User: The target is a 2-isopropylmalate synthase LeuA allosteric (dimerisation) domain-containing protein from Candidatus Buchananbacteria.

Target sequence: MTQVSLIKMKAEETLPAPKGERFVVHLWPDQKSGHGGEGSSLIDALDACLKRMLNSLKLGEFNGQTSISAWRFLPGSDTDEKLRHRIWVEVTFKGARKCFDGSGETELMAVFAALSVCYRTLFNIELVRVQ

Starting nanobody: QVQLVESGGGSVQAGGSLRLSCAASGKTSSIAIYGWFRQAPGKEREGVAALLTGVGRTYYADSVKGRFTVSLDNAKNTVYLQMNSLKPEDTALYYCAAGGKLSGDLLDEKQYKYWGQGTQVTVSA

Backbone model:
Amino acid sequence: MTQVSLIKMKAEETLPAPKGERFVVHLWPDQKSGHGGEGSSLIDALDACLKRMLNSLKLGEFNGQTSISAWRFLPGSDTDEKLRHRIWVEVTFKGARKCFDGSGETELMAVFAALSVCYRTLFNIELVRVQ
Amino acid sequence: QVQLVESGGGSVQAGGSLRLSCAASGKTSSIAIYGWFRQAPGKEREGVAALLTGVGRTYYADSVKGRFTVSLDNAKNTVYLQMNSLKPEDTALYYCAAGGKLSGDLLDEKQYKYWGQGTQVTVSA
């Protein structure tokens, strides 16, 4: 099990546009290194950012094996604010479709939870947030 | 928390059809996926079909594609497996299953926390 720690994670919507990259996600594995990723959706931005970060950490050997093929935010918990946002994600891995979901107190946390399960399941990489 | 009860099994000649039903009760709002599995004598249990409740998408084992259809009646919390063009190889004990999370392969037993008792399907040549 390879563990990757993240000390900070941030998302921004850069422009309210009908096309192009609208989301930027930044990830910090330590105080000196930040990585950015962009996309037309929050999950595409996080996916791009994760792939860049993993490549920089010399863990990018699997980056070409996955793509986000579909996603949708779903109703989350009405009563537990830590699970208020939920996302369903379909990932294509070596031609096969795999599905993941995640929940969190923000949309970014829900997307991160879903992709964390994906990376653990497919690549034995555990993404761990340190606050 | 979730109970699953299958029905609709029976005996049929090859080329025939059967429809299995799976009535879900309890905390059904927490279900993210329903699955149908089958186990033939002397073989391991295998995934047959799955349905994602949130997005309505369906997934099938290659051996049943085009012959079997999984569907959900949300009002009745009942999942169906329509089995057409049945073959002797489809003879098995069929199980309904449900899970609360999605963690990869939809036809893997590990996705599913809740299981029914099974209903027998027998297809004679």
């Amino acid at each position: 099990m390879t563990q990757v720690s993240l000390i900070k994670m941030k998302a921004e919507e850069t422009l309210p546009a009908p096309k192009g990259e609208r989301f930027v996600v930044h990830l910090w594995p330590d105080q000196k290194s930040g990585h950015g990723g962009e996309g037309s959706s929050l999950i595409d931005a996080l996916d791009a950012c994760l792939k860049r970060m993993l490549n920089s950490l010399k863990l990018g050997e699997f980056n070409g094996q996955t793509s986000i093929s579909a996603w949708r935010f779903l109703p989350g918990s009405d009563t537990d604010e830590k699970l208020r946002h939920r996302i369903w994600v379909e990932v294509t891995f070596k031609g096969a479709r795999k599905c993941f979901d995640g929940s969190g107190e923000t949309e970014l946390m829900a997307v991160f939870a879903a992709l964390s399960v994906c990376y653990r399941t497919l690549f034995n990489i555990e993404l761990v947030r340190v606050q | 928390q979730v109970q699953l009860v299958e029905s609709g099994g029976g005996s049929v000649q090859a080329g025939g059809s059967l429809r299995l039903s799976c009535a879900a009760s309890g905390k059904t709002s927490s279900i993210a996926i329903y699955g149908w599995f089958r186990q033939a004598p002397g073989k391991e249990r295998e995934g047959v079909a799955a349905l994602l409740t949130g997005v309505g998408r369906t997934y099938y084992a290659d051996s049943v594609k085009g012959r079997f259809t999984v569907s959900l009646d949300n009002a009745k919390n009942t999942v169906y497996l329509q089995m057409n063009s049945l073959k002797p190889e489809d003879t098995a004990l069929y199980y309904c299953a449900a899970g609360g999370k999605l963690s990869g392969d939809l036809l893997d037993e590990k996705q599913y926390k809740y299981w029914g008792q099974g209903t027998q399907v027998t297809v004679s040549a």

Where do they meet?

Reply: Mostly along the target's strands. From the binder's CDR2 loop, Leu52, Val55 and Arg57 gather around target Trp88, and Tyr59 rests against target Arg97. CDR3 follows the target from Lys98 to Asp101, making backbone hydrogen bonds and a salt bridge. Numbering is sequential along each chain, not by an antibody scheme. All structures and effects on binding here are computed, not measured.

User: What does G54I/L102S, spanning CDR2 and CDR3, do?

Reply: It is predicted to weaken binding. Binder Gly54 only grazes target Arg72 and Leu74, while Leu102 lies against target Cys99, Phe100 and Asp101. The variant cannot be placed reliably. Serine may give up useful nonpolar packing, but either mutation could be responsible. The starting design remains the reference, the best so far, on which each variant is built.

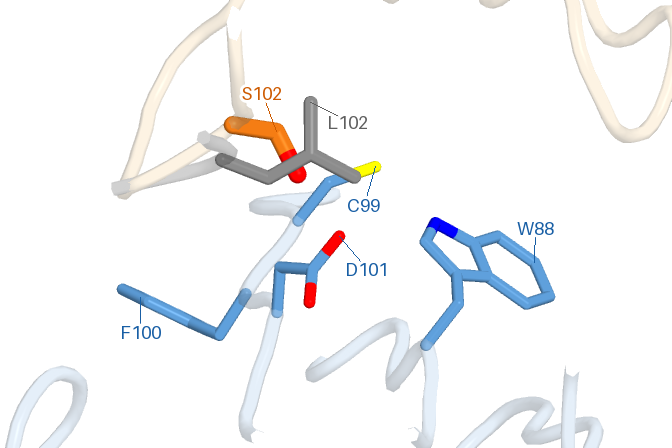
L102S near target Trp88, Cys99, Phe100 and Asp101, with the old side chain gray, the new one orange and the target's residues blue. These views use one predicted model apiece and draw its polar contacts as dashes; only those that persist from model to model count as bonds in the text.

User: And L52Y, in CDR2?

Reply: Predicted affinity decreases sharply. Binder Leu52 nestles against target Trp88 and Cys99, and with tyrosine no dependable pose emerges. The ring may be too large for that space.

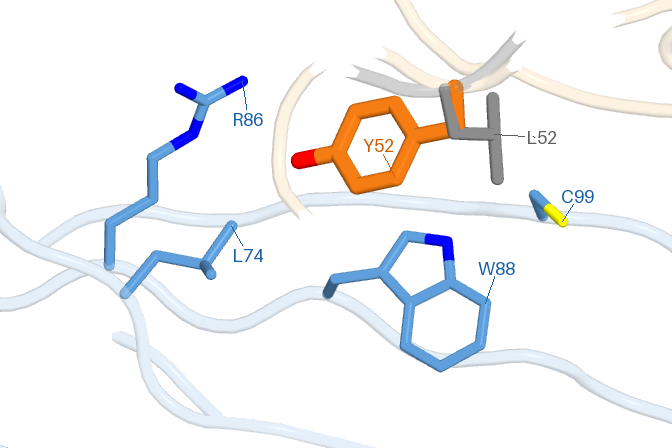
L52Y with target Leu74, Arg86, Trp88 and Cys99.

User: What about L52N?

Reply: It is predicted to destabilize the complex greatly, and the pose is again uncertain. Asparagine is close to leucine in size but polar, which suggests that the patch at target Trp88 and Cys99 needs hydrophobic character as well as fit. Leucine stays.

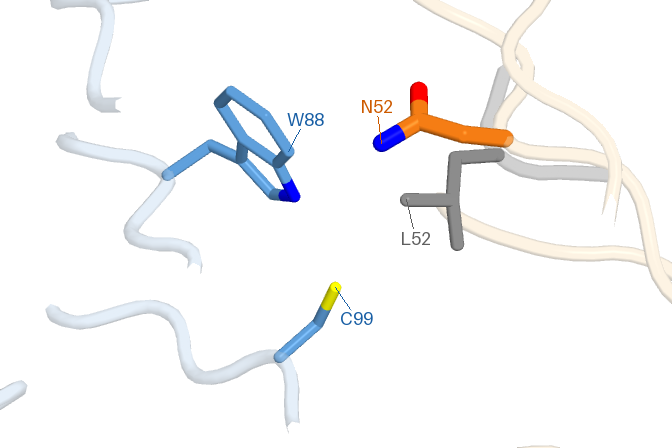
L52N, laid onto the earlier design's pose, with target Trp88 and Cys99.

User: How does K101N, in CDR3, fare?

Reply: It is predicted to diminish binding. Lysine and asparagine both merely brush target Asp101. Elsewhere, the backbone of binder Gly100 gains a hydrogen bond to target Arg86, but binder Asp105 loses its salt bridge with target Lys98. The cost may therefore come indirectly, from a shift in the loop.

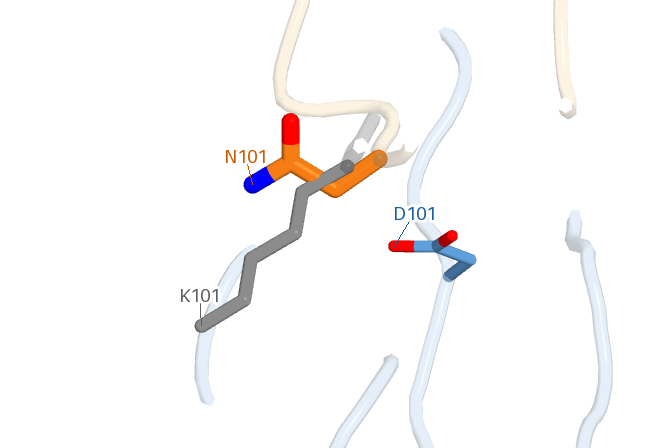
K101N beside target Asp101.

User: What happens with S103Y, in the same loop?

Reply: Predicted affinity increases. Binder Ser103 skims target Cys99, Phe100, Val117 and Thr121, whereas tyrosine packs against Val117 on a target helix. Covering that nonpolar surface may outweigh the loss of a backbone-to-backbone hydrogen bond between binder Leu102 and target Asp101. This variant becomes the reference.

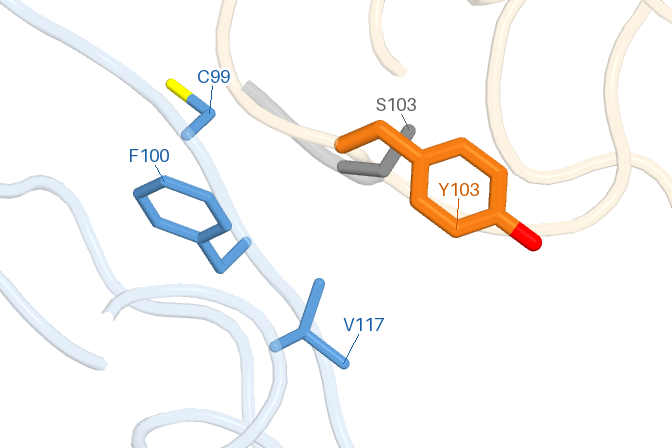
S103Y with target Cys99, Phe100 and Val117.

User: And L106V, further along CDR3?

Reply: It is predicted to stabilize the complex and is carried forward. Valine keeps leucine's contact with target Cys99. Binder Tyr59 now reaches that cysteine too, while Tyr103 loses its packing against target Val117. The shorter side chain may let the loops settle differently around the strand.

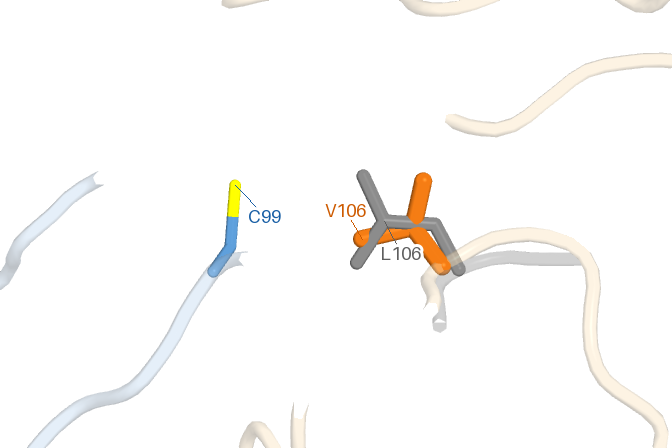
L106V beside target Cys99.

User: What does R57F/D105E do?

Reply: It is predicted to weaken binding severely. In the reference, binder Arg57 leans on target Trp88 and Asp105 pairs with target Lys98; the variant has no trustworthy pose. Phenylalanine removes a positive charge near target Glu90, and glutamate keeps aspartate's charge but extends its reach. Either could spoil the fit.

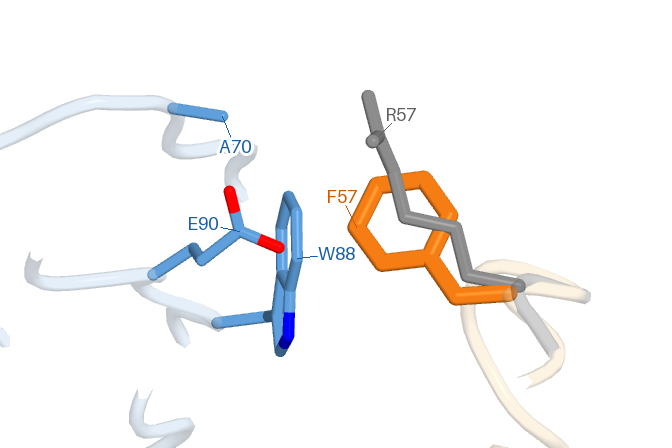
R57F, laid onto the earlier design's pose, with target Ala70, Trp88 and Glu90.

User: How about G99A, early in CDR3?

Reply: Predicted affinity is essentially unchanged. Neither glycine nor alanine makes lasting contact with the target, so the added methyl group seems tolerated but idle. The reference keeps glycine.

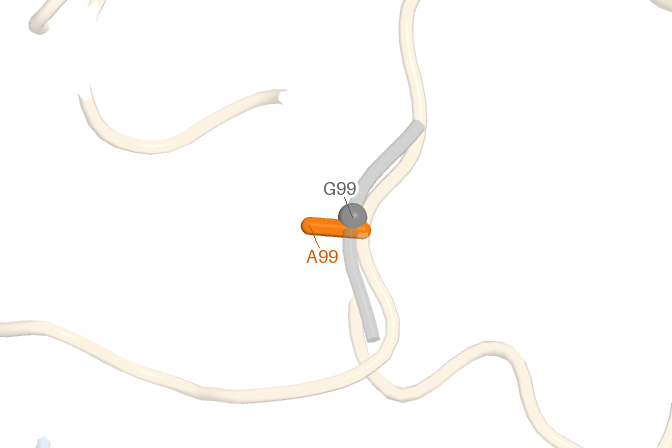
G99A, with no target residue close enough to draw.

User: And D105Q?

Reply: A large decrease in predicted affinity follows. Binder Asp105 forms a salt bridge with target Lys98, and glutamine still lies against that lysine but cannot balance its charge. Losing the charge pair with nothing in return is the likely cost.

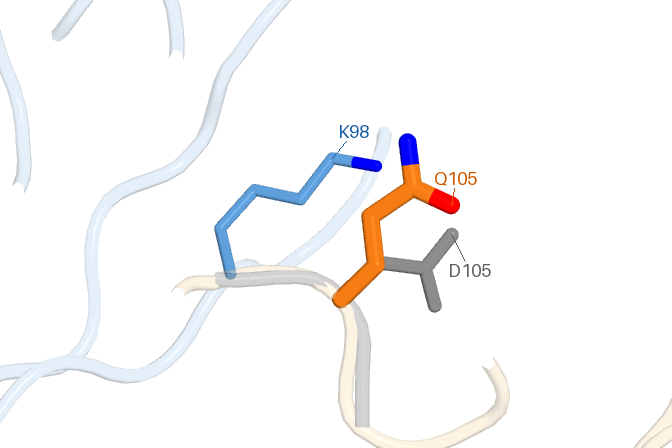
D105Q beside target Lys98.

User: What comes of G54R/D105G?

Reply: Predicted binding stays about level, so the reference stands. Where binder Gly54 grazes target Leu74, arginine packs against both Leu74 and Arg86, despite the latter's like charge. Glycine at binder position 105 gives up the salt bridge and hardly meets target Lys98. The new packing may offset that loss, or glycine may be easier to accommodate than glutamine; the pair cannot distinguish these explanations.

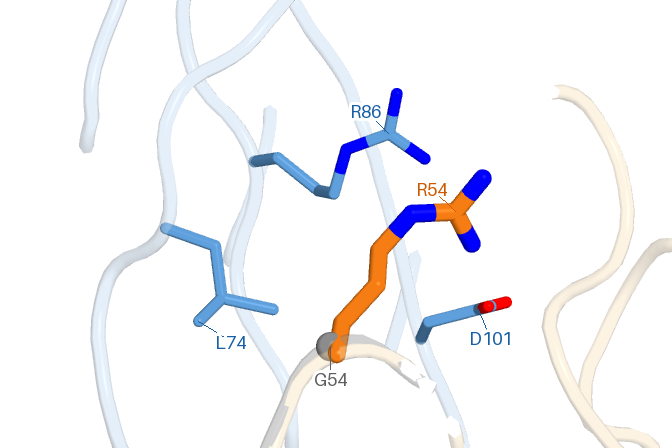
G54R with target Leu74, Arg86 and Asp101.

User: What about L52I/K101R?

Reply: It is predicted to boost binding, and both mutations enter the reference. Binder Ile52 holds on to target Trp88 but lets go of Cys99. Binder Lys101 only brushes target Asp101 and Val117, whereas arginine forms a salt bridge with Asp101 and a hydrogen bond to its backbone. The broad guanidinium group suits that dual role and plausibly explains the gain, though neither mutation is tried alone.

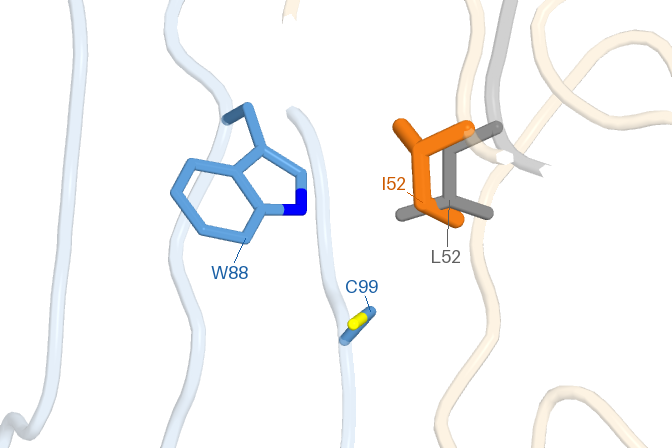
L52I with target Trp88 and Cys99.

User: How does G99S fare?

Reply: It is predicted to leave binding much as it is. Like glycine and alanine at this binder position, serine finds no steady partner on the target, and it is not kept.

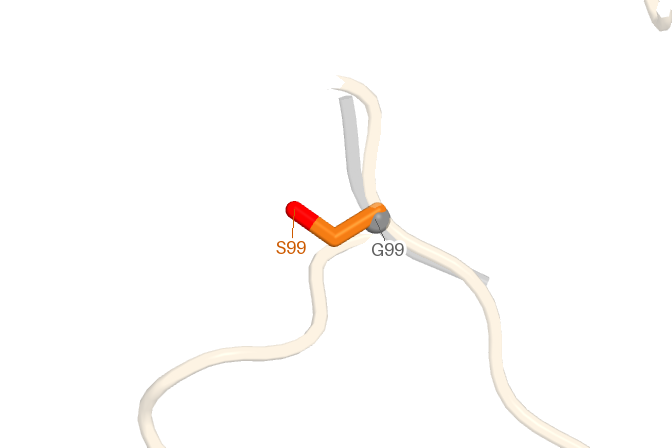
G99S, with no target residue near enough to show.

User: And S30R, in CDR1?

Reply: There is no appreciable change in predicted affinity. Neither side chain engages the target consistently, so the new charge apparently has nothing to pair with. Binder Ile52 picks up contact with target Cys99, without evident benefit. Serine stays.

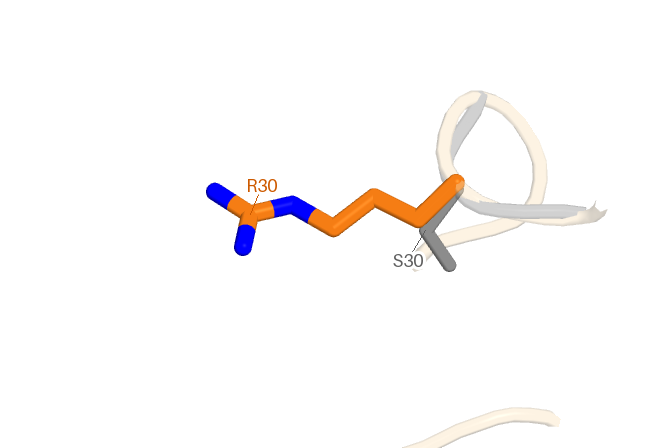
S30R, with no target residue within drawing range.

User: What does V55T/G104A do?

Reply: It is predicted to destabilize the complex markedly. Binder Val55 touches target Arg72, Leu74 and Trp88, and the more polar threonine loses Leu74. Binder Gly104 makes a backbone-to-backbone hydrogen bond with target Cys99, which disappears with alanine, perhaps because the methyl group hinders close approach. Binder Leu102 regains its backbone pairing with target Asp101, evidently not enough to compensate. Either mutation, or both, may cause the drop.

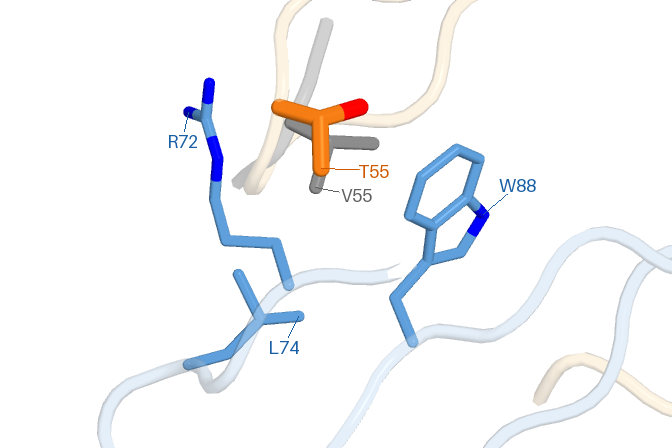
V55T with target Arg72, Leu74 and Trp88.

User: How about Y59L, in CDR2?

Reply: Predicted affinity decreases. Binder Tyr59 hydrogen-bonds to target Glu90 and lies against Arg97 and Cys99, while leucine keeps no stable contact. It probably lacks the ring's reach, and it has no hydroxyl. Added contact between binder Ile52 and target Cys99 does not make up for this.

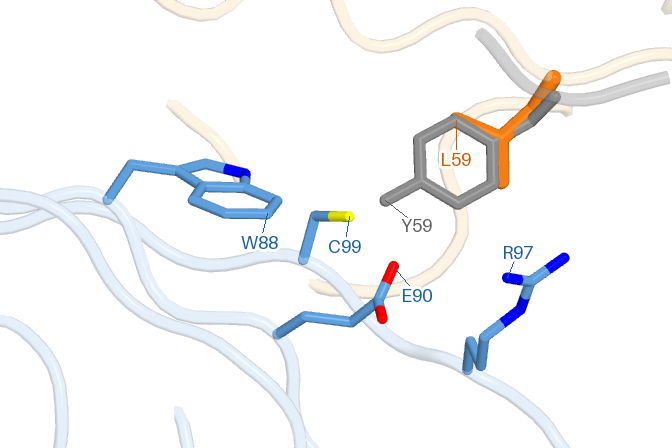
Y59L with target Trp88, Glu90, Arg97 and Cys99.

User: And G100Q, in CDR3?

Reply: The complex is predicted to be about as stable as before. Binder Gly100 only skims target Asp101, and glutamine does no more despite its length, so the reference is retained.

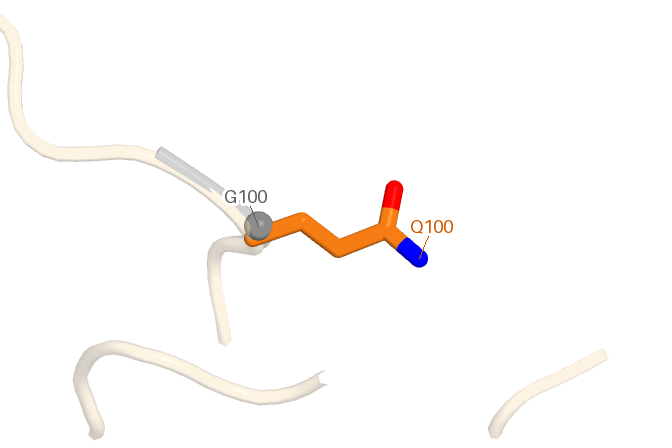
G100Q, with no target residue close enough to appear.

User: Which design is best overall, and what does this target want from a binder?

Reply: The best carries L52I/K101R/S103Y/L106V. It has a confidently modelled interface and is predicted to bind far more strongly than the start.

Its sequence: QVQLVESGGGSVQAGGSLRLSCAASGKTSSIAIYGWFRQAPGKEREGVAALITGVGRTYYADSVKGRFTVSLDNAKNTVYLQMNSLKPEDTALYYCAAGGRLYGDVLDEKQYKYWGQGTQVTVSA

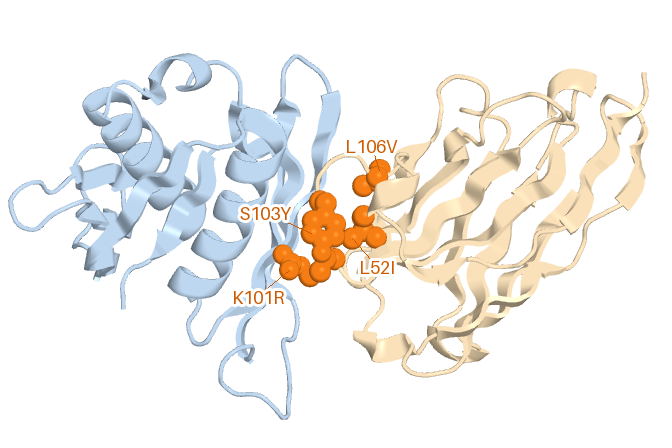
The whole final complex, target pale blue and binder pale orange, with side chains that differ from the start as orange spheres.

In CDR2, the predictions favor compact hydrophobic side chains, Ile52 and Val55, against target Trp88. Beside them belong residues that combine packing with a polar tip: Arg57 lies on the same tryptophan, Tyr59 covers target Arg97 and Cys99, and both engage target Glu90.

In CDR3, they favor complementary charges, with binder Arg101 facing target Asp101 and binder Asp105 facing target Lys98. Leu102 and Val106 supply nonpolar packing around target Cys99, while Gly104 bonds to its backbone. Tyrosine is preferred to serine at binder position 103, although its packing against the helix does not persist.

The predictions argue against tyrosine or asparagine at binder position 52, leucine at 59, asparagine at 101 and glutamine at 105; glycine at 105 breaks even alongside G54R. G54I/L102S, R57F/D105E and V55T/G104A are disfavored as pairs. The mutations tried at binder positions 30, 99 and 100, which make little or no contact, offer no predicted gain.